Reshaping a minibinder for a Streptomyces resolvase

A phenylalanine stands out from one helix of the target, the N-terminal domain of a Streptomyces resolvase, and the starting binder cradles its ring between two helices. The binder, a 94-residue minibinder with three helices, also reaches across to a second, largely nonpolar patch.

Target sequence: MLLGYCRTSTADQNPDHQIDALLRNGVDRDNIHVDGASGAKASRPKLDLVMQLMREGDTLKVTRLDRLSRSVLHLVTLGADLRERGIGLHVIEQGIDTTTPPKLTPDQAELTQQLYGAREKTVQQIADMLNVPRFTVYGHLDRDKTVPRQPKKTAAAKP

Starting binder: HESREERRERRERNRREIEEFMERLVDRLERLSEEHTDERSQRILFRAPKMLSFLAHLLIRILGDFEDPEEYRRNFEEAKEAIEERIERFEREL

Predicted complex (target, then binder):
């Protein structure tokens, strides 16, 4: 399911641009939730509601990250929570779509999974081959598609 | 008054710093993976680098635009603390 979130600011209290962008990106109007910019309210009850409504496989859509928060700490916390719950994030105007992180080409991603899944290369070796960080390699792996691991501690003298 | 070239270099330096931090956390997780060979621990320890991949890409987009070095530094330090707390949660599940 696609859920949309809008927040008005003190500089732009009209959510119509955000709503229109969400509608164009496939979010049903009934699934668009709007928080006002009234400055007396510290909480965002509609964001809290959206976070409660979402389930694994859903995608949260916003036009810009600053609709969710201006705090980097809050964005990191929210991003980690979404990732752990299997919820996608699409930031329409900033080109962020975490449902398919595009750091490797499709051919590179397939090769990465093939080499790791067959236990032919370590993550470090694949990262070196592709000239990317190890966390990028991990981002493209599915552990369930790997050959079952032989214990690396086969040195028999496991402490 | 920052030139296009200077902006590109600043964004690249910030990106590299973020990547280096994330790679140090991957080091930590890979060491734990060597120490905890049971299937449950392996599933937990595999999820953490995938979360780091997501957060790294998010941070690079958020912090890449900061022009003020003090604002960049403050926000990056806060982000590091939040990410380290998440890694500690994974470790506690072991």
């Amino acid at each position: 399911m696609l859920l949309g979130y809008c927040r008005t600011s003190t500089a732009d209290q009209n959510p119509d641009h955000q709503i229109d962008a969400l509608l164009r990106n496939g979010v049903d109007r009934d699934n668009i939730h709007v928080d006002g910019a009234s400055g007396a309210k510290a909480s965002r009850p509609k964001l809290d509601l959206v976070m409660q409504l979402m389930r694994e496989g859903d995608t949260l859509k916003v036009t810009r990250l600053d609709r969710l928060s201006r705090s980097v700490l809050h964005l990191v916390t929210l991003g980690a929570d979404l990732r752990e719950r299997g919820i996608g994030l699409h930031v329409i105007e900033q080109g962020i779509d975490t449902t398919t992180p595009p750091k490797l080409t499709p051919d590179q991603a397939e090769l990465t999974q093939q080499l790791y899944g067959a236990r032919e290369k370590t993550v470090q070796q694949i990262a070196d081959m592709l000239n990317v960080p190890r966390f990028t390699v991990y981002g493209h792996l599915d552990r369930d598609k790997t050959v079952p691991r032989q214990p690396k501690k086969t040195a028999a003298a496991k402490p | 008054h920052e030139s296009r070239e200077e902006r590109r270099e600043r964004r690249e330096r910030n990106r590299r710093e973020i990547e280096e931090f994330m790679e140090r956390l991957v080091d930590r997780l890979e060491r734990l993976s060597e120490e905890h060979t049971d299937e449950r621990s392996q599933r937990i320890l595999f999820r953490a680098p995938k979360m780091l991949s997501f957060l790294a890409h998010l941070l690079i987009r958020i912090l890449g635009d900061f022009e003020d070095p003090e604002e960049y530094r403050r926000n990056f330090e806060e982000a590091k603390e939040a990410i380290e707390e998440r890694i500690e949660r994974f470790e506690r599940e072991l």

Every structure here is predicted, and every outcome is inferred from those models without any measurement.

Binder helix 1 runs past the target's Arg134, Phe135 and Tyr138. Helix 3 faces the patch around target Val72, Val76 and Ala80, and helix 2 spans both regions. Each round makes substitutions in the working design, the best binder so far, and is judged against it.

Q: What happens with M22Q in helix 1 and Q42S, L58R and L63M in helix 2?

A: The variant ranks far worse, so the starting design stays. The model cannot place it reliably, leaving its contacts unknown. Originally, binder Met22, Leu58 and Leu63 rest on target Phe135, Leu65 and Val72 respectively, while Gln42 is peripheral. Putting polar or charged groups into such greasy contacts may be costly.

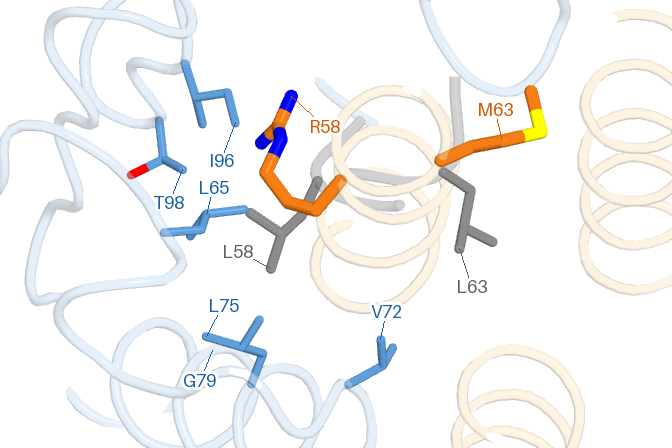
L58R and L63M near target Leu65 and Val72, with old side chains gray, new ones orange and target residues blue. Here and below, any dashes link polar atoms that lie close in one sampled model; the discussion ignores those that don't recur across predictions.

Q: How does the binder fare with M22Y, D27A, E39W and F54S?

A: This is a large predicted loss, and it is dropped. Binder Tyr22 still meets target Phe135, but positions 27 and 39 give up salt bridges to target Arg134 and Arg143. The small Ser54 cannot replace a ring that lay against target Gly79, Arg83 and Thr98. Lost charge pairing and lost packing could both contribute.

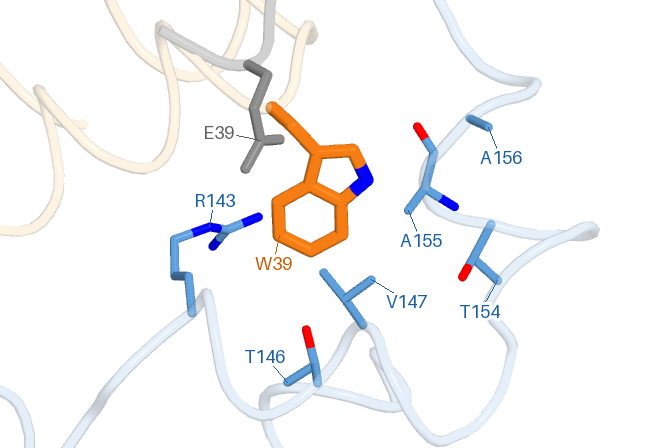
E39W with target Arg143, Val147 and Thr154.

Q: What does P49F, in helix 2, do alone?

A: It ranks better and enters the working design. Both side chains contact target Tyr138, but phenylalanine offers an aromatic face and restores the backbone hydrogen-bond donor that proline lacks. Nearby, binder Lys50 gains a hydrogen bond to the backbone of target Gly139, and binder His57 one to target Thr136. Better ring packing, a more regular helix, or both may explain the gain.

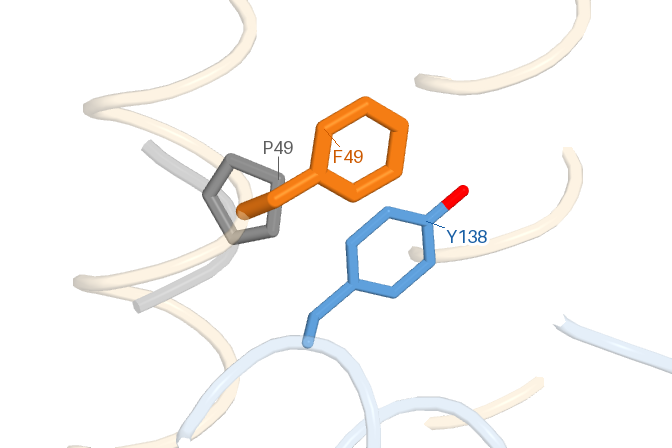
P49F beside target Tyr138.

Q: Does I62V, farther along helix 2, matter?

A: It is predicted to be tolerated, ranking about level, and Ile62 stays. The shorter valine only grazes target Leu65, which isoleucine leaned on, and binder Ile83 loses contact with target Val76. Neither contact seems decisive here.

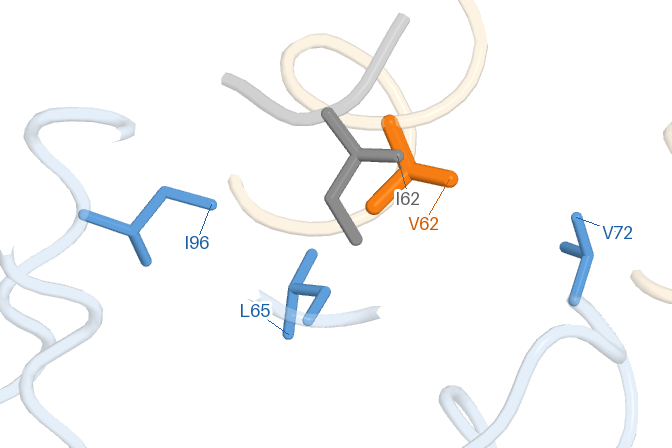
I62V with target Leu65, Val72 and Ile96.

Q: What about A82I in helix 3?

A: The rank is essentially unchanged, so Ala82 remains. Isoleucine settles against target Leu73 and Val76, which alanine hardly reaches. The chemistry matches, yet the added contact brings no clear benefit.

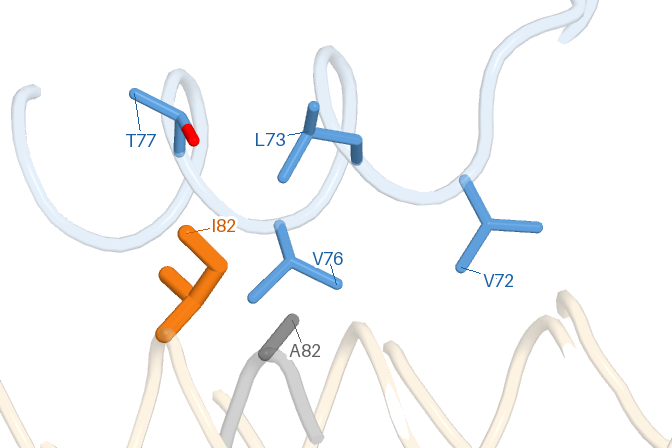
A82I facing target Leu73 and Val76.

Q: How do V26D and E39W work together?

A: The pair ranks lower and is set aside. Binder Val26 nestles among target Arg134, Phe135 and Tyr138; aspartate forms a salt bridge with the arginine but leaves Phe135, and binder Glu23 loses hydrogen bonds to that arginine. Trp39 trades a salt bridge with target Arg143 for contact with target Pro148. A new charge pair may not repay the interactions it disturbs.

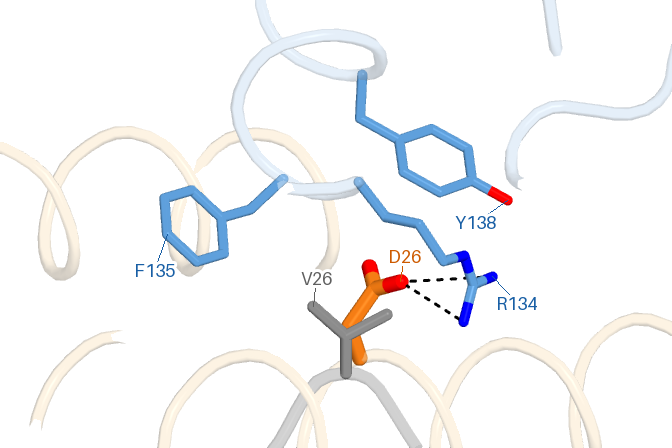
V26D among target Arg134, Phe135 and Tyr138.

Q: What if L55Y accompanies A82I?

A: The result is inferior by the score, and neither is kept. Binder Tyr55 touches target Val76 and Ala80 as leucine did, but binder Ile83 and Arg86 lose their packing there. Since A82I alone is neutral, suspicion falls on the bulkier tyrosine, which may crowd helix 3.

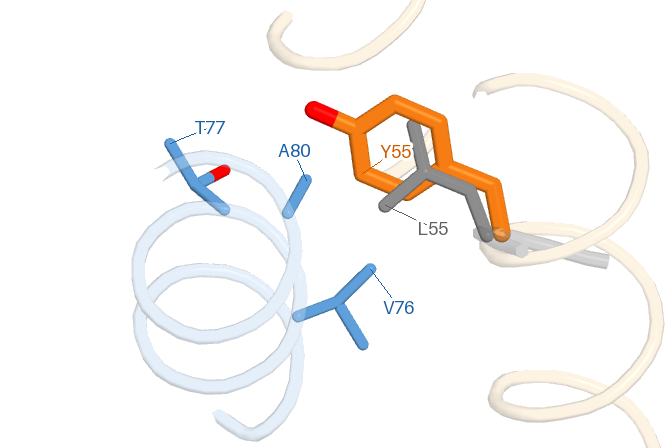
L55Y with target Val76, Thr77 and Ala80.

Q: What comes of V26A, F49Y, S53F and F90N?

A: They are predicted to be severely damaging and are discarded. Binder positions 26 and 49 lose steady contact with the target, and position 90 loses a faint touch on target Glu84. Binder Ser53 had hydrogen-bonded to the backbone of target Phe135 and Gly139; phenylalanine lies on target Tyr138 instead. A large ring at so close an approach may force the binder to shift, though this round cannot isolate it.

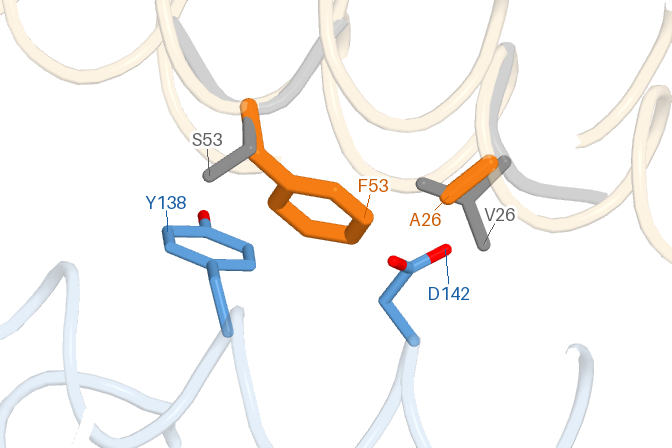
S53F and V26A with target Tyr138 and Asp142, the old binder laid onto the new pose.

Q: How does helix 1 take E23M?

A: The variant ranks about the same, and Glu23 is retained. Methionine gives up the salt bridge to target Arg134 and hydrogen bonds to the backbone of target Arg134 and Phe135, but still lies against both. Perhaps packing compensates, since polar bonds exposed to water often contribute little net energy.

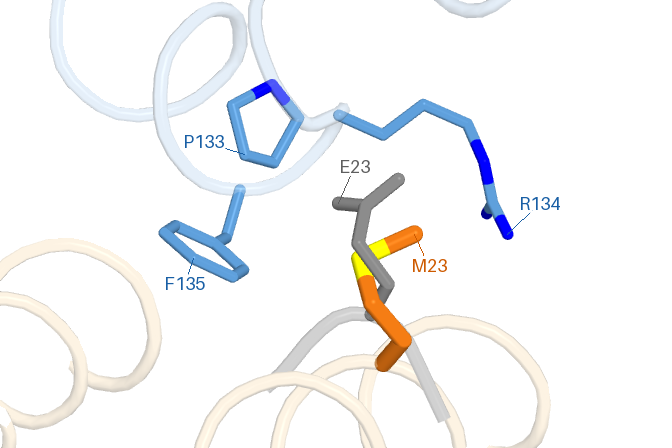
E23M beside target Pro133, Arg134 and Phe135.

Q: What is the effect of K50N with A82F?

A: It is a predicted gain, and both carry forward. Binder Phe82 spreads over target Leu73, Val76, Thr77 and Ala80, a broader surface than isoleucine covered, although binder Ile83 and Arg86 lose some packing. Asn50 removes a positive charge near target Arg83 but forfeits hydrogen bonds to the backbone of target Gly139 and Leu141. Either the ring or the relief of repulsion could be responsible.

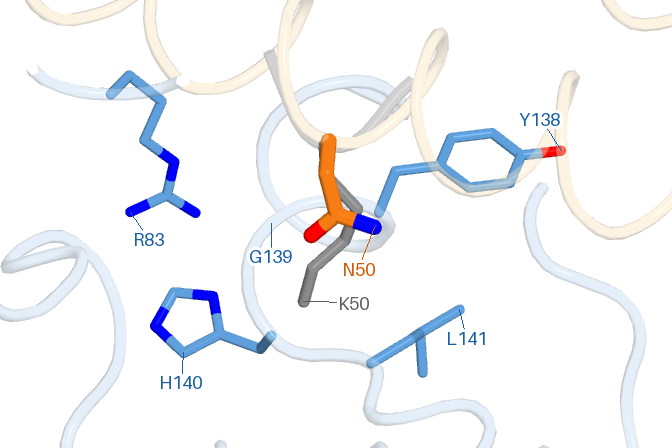
K50N with target Arg83, Gly139 and Leu141.

Q: Does N75D in helix 3 make a difference?

A: Hardly any by the score, and the working design keeps Asn75. The similarly shaped side chains both rest on target Val72, suggesting that this spot is exposed enough to accept a charge.

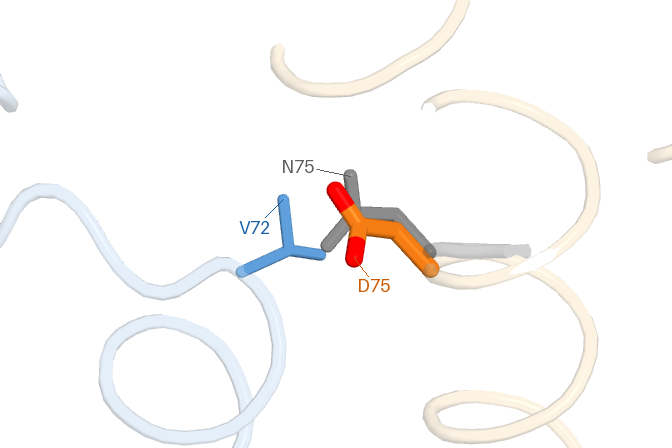
N75D next to target Val72.

Q: How does helix 2 respond to F49Y and F54K?

A: The design ranks far lower, so both phenylalanines stay. Binder Tyr49 keeps contact with target Tyr138. Lys54 hydrogen-bonds to the backbone of target Thr98, but leaves target Gly79 and brings a positive charge beside target Arg83. Along with the round containing F54S, this suggests that the ring at 54 matters, although neither replacement is tested alone.

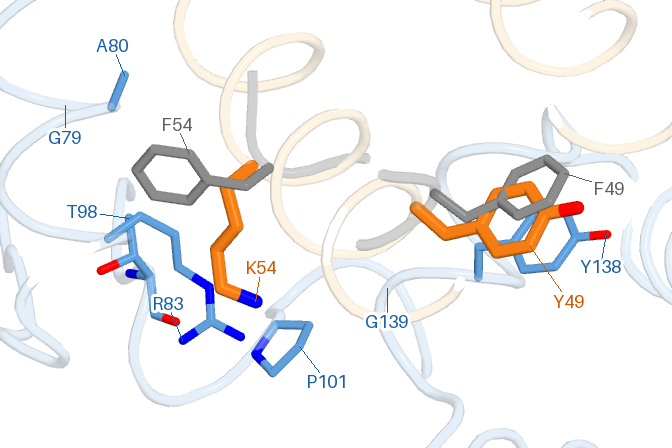
F54K and F49Y with target Gly79, Arg83, Thr98 and Tyr138.

Q: What follows from T37D, E39Q, N75V and F82Y?

A: The set is predicted to be damaging and is not adopted. Binder Val75 and Tyr82 keep their predecessors' partners. Asp37, in a loop, loses contact with target Lys152, and neutral Gln39 loses the salt bridge to target Arg143. Those losses are plausible causes, as is the added hydroxyl near a nonpolar patch.

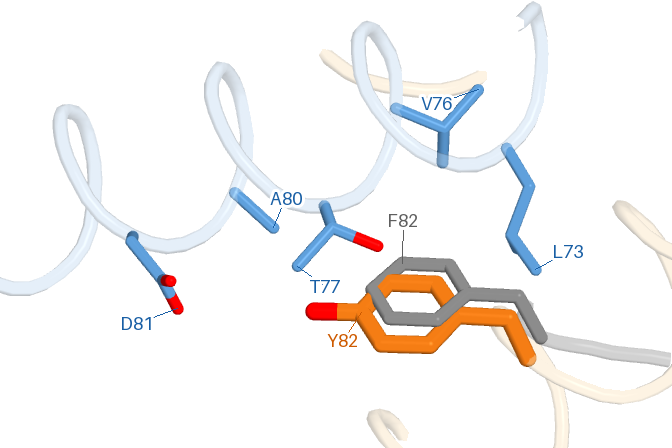
F82Y over target Leu73, Val76, Thr77 and Ala80.

Q: Where do E19M, E30Q, F49Y and L55V leave the design?

A: It ranks worse, and the working design stands. Binder Met19 and Val55 maintain packing, and Tyr49 adds a hydrogen bond to target Tyr138. However, binder Glu30 had engaged both that tyrosine and target Arg134, whereas Gln30 only hydrogen-bonds to the arginine. Losing this salt bridge, and binder Ser53's bond to target Gly139, may outweigh the additions.

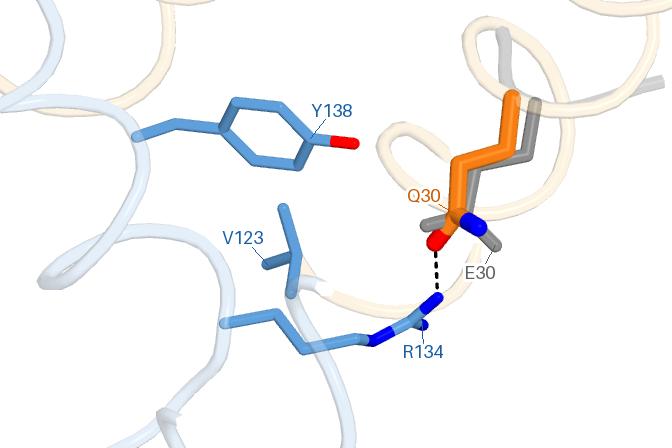
E30Q with target Val123, Arg134 and Tyr138.

Q: What do N50K, L58F, I62L and A79V do together?

A: They are predicted to be advantageous and join the working design. Where binder Leu58 by now only skims the surface, Phe58 reaches target Leu65, Val76 and Leu89. Val79 adds contact with target Leu73 and Val76, while Leu62 keeps target Val72 and Leu75 but releases Leu65. Lys50 regains its bonds to the target backbone, along with its proximity to target Arg83. Fuller nonpolar packing is a likely explanation, but no single substitution can claim it.

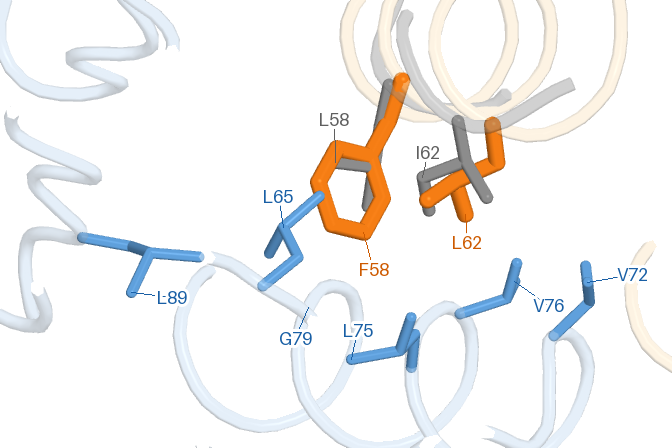
L58F and I62L among target Leu65, Val72, Leu75, Val76 and Leu89.

Q: What about F46M paired with V79F?

A: The pair is far inferior by the score and is rejected. Binder Met46 keeps target Leu141 and picks up Tyr116, but leaves target Asp142 and Arg143. Phe79, despite its size, holds target Val76 while losing Leu73. The target loop may prefer a flat ring at 46, and position 79 may lack room for one.

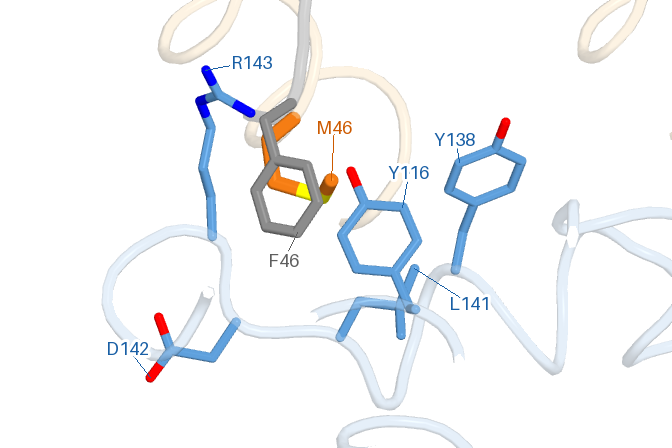
F46M with target Tyr116, Leu141, Asp142 and Arg143.

Q: How do M51Q and F82D fare?

A: They bring a predicted loss and are left behind. Binder Gln51 hydrogen-bonds to the backbone of target Ala80 but loses methionine's packing on target Arg83 and Glu84. Asp82 touches only target Leu73, replacing a broad ring with a small charged group. Both changes probably leave nonpolar surface less well covered.

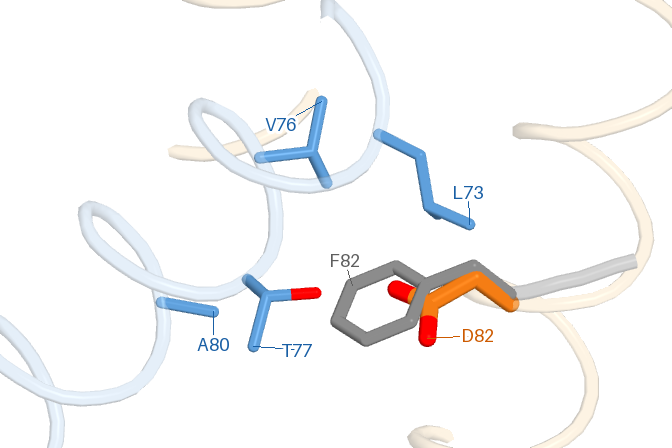
F82D with target Leu73, Val76, Thr77 and Ala80.

Q: What happens when helix 2 carries A56M and I60L?

A: The variant ranks lower and is not kept. Binder Met56 contacts target Phe135 as alanine did, but Leu60 and Glu19 come away from that ring, and binder Glu23 loses a hydrogen bond to target Arg134. The longer methionine may be pushing its neighbours off.

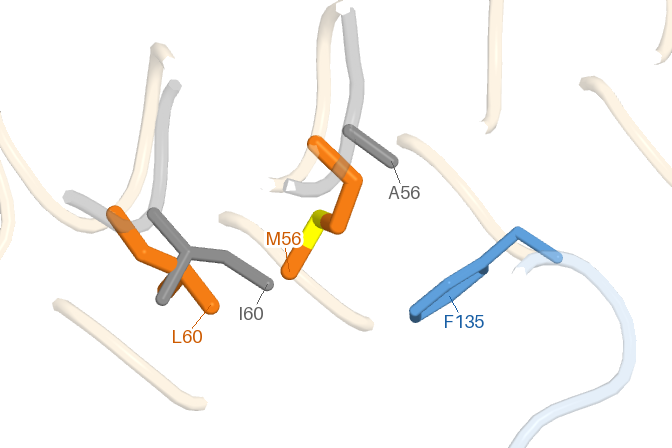
A56M and I60L around target Phe135.

The best design is the one from round 15, which ranks far higher than the start and has a confidently predicted interface. It carries P49F, L58F, I62L, A79V and A82F, with position 50 back at its original lysine.

Final binder: HESREERRERRERNRREIEEFMERLVDRLERLSEEHTDERSQRILFRAFKMLSFLAHFLIRLLGDFEDPEEYRRNFEEVKEFIEERIERFEREL

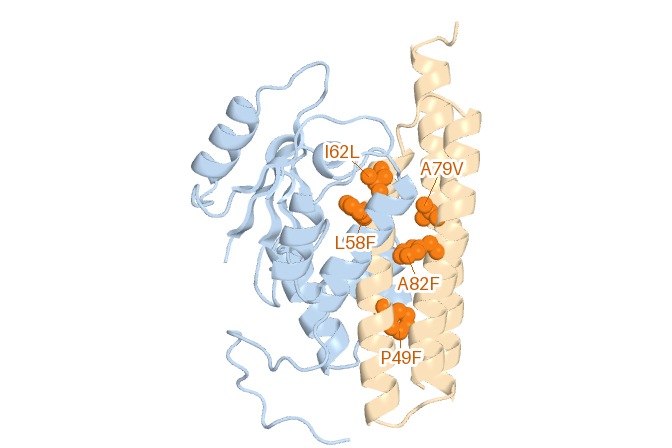
The final complex, with the target pale blue, the binder pale orange and side chains that differ from the start as orange spheres.

The predictions favor a binder that covers both regions with well-fitted nonpolar side chains. Binder Phe49 against target Tyr138 is the only gain traced to a single substitution. Evidence from combined substitutions supports binder Phe58, Val79 and Phe82 around target Val76, binder Met51 and Phe54 beside target Arg83, and binder Phe46 on the target loop at Leu141.

Around target Phe135, the models prefer compact residues, namely binder Val26, Ala56 and the hydrogen-bonding Ser53. They also favor keeping binder Asp27, Glu30 and Glu39 opposite target Arg134 and Arg143, whereas binder positions 23, 62 and 75 allow some variation. The changes to avoid, judging by these predictions, are polar or charged groups in the nonpolar contacts, removal of those acidic partners, and extra bulk at binder positions 53, 55 and 56 or beyond valine at 79.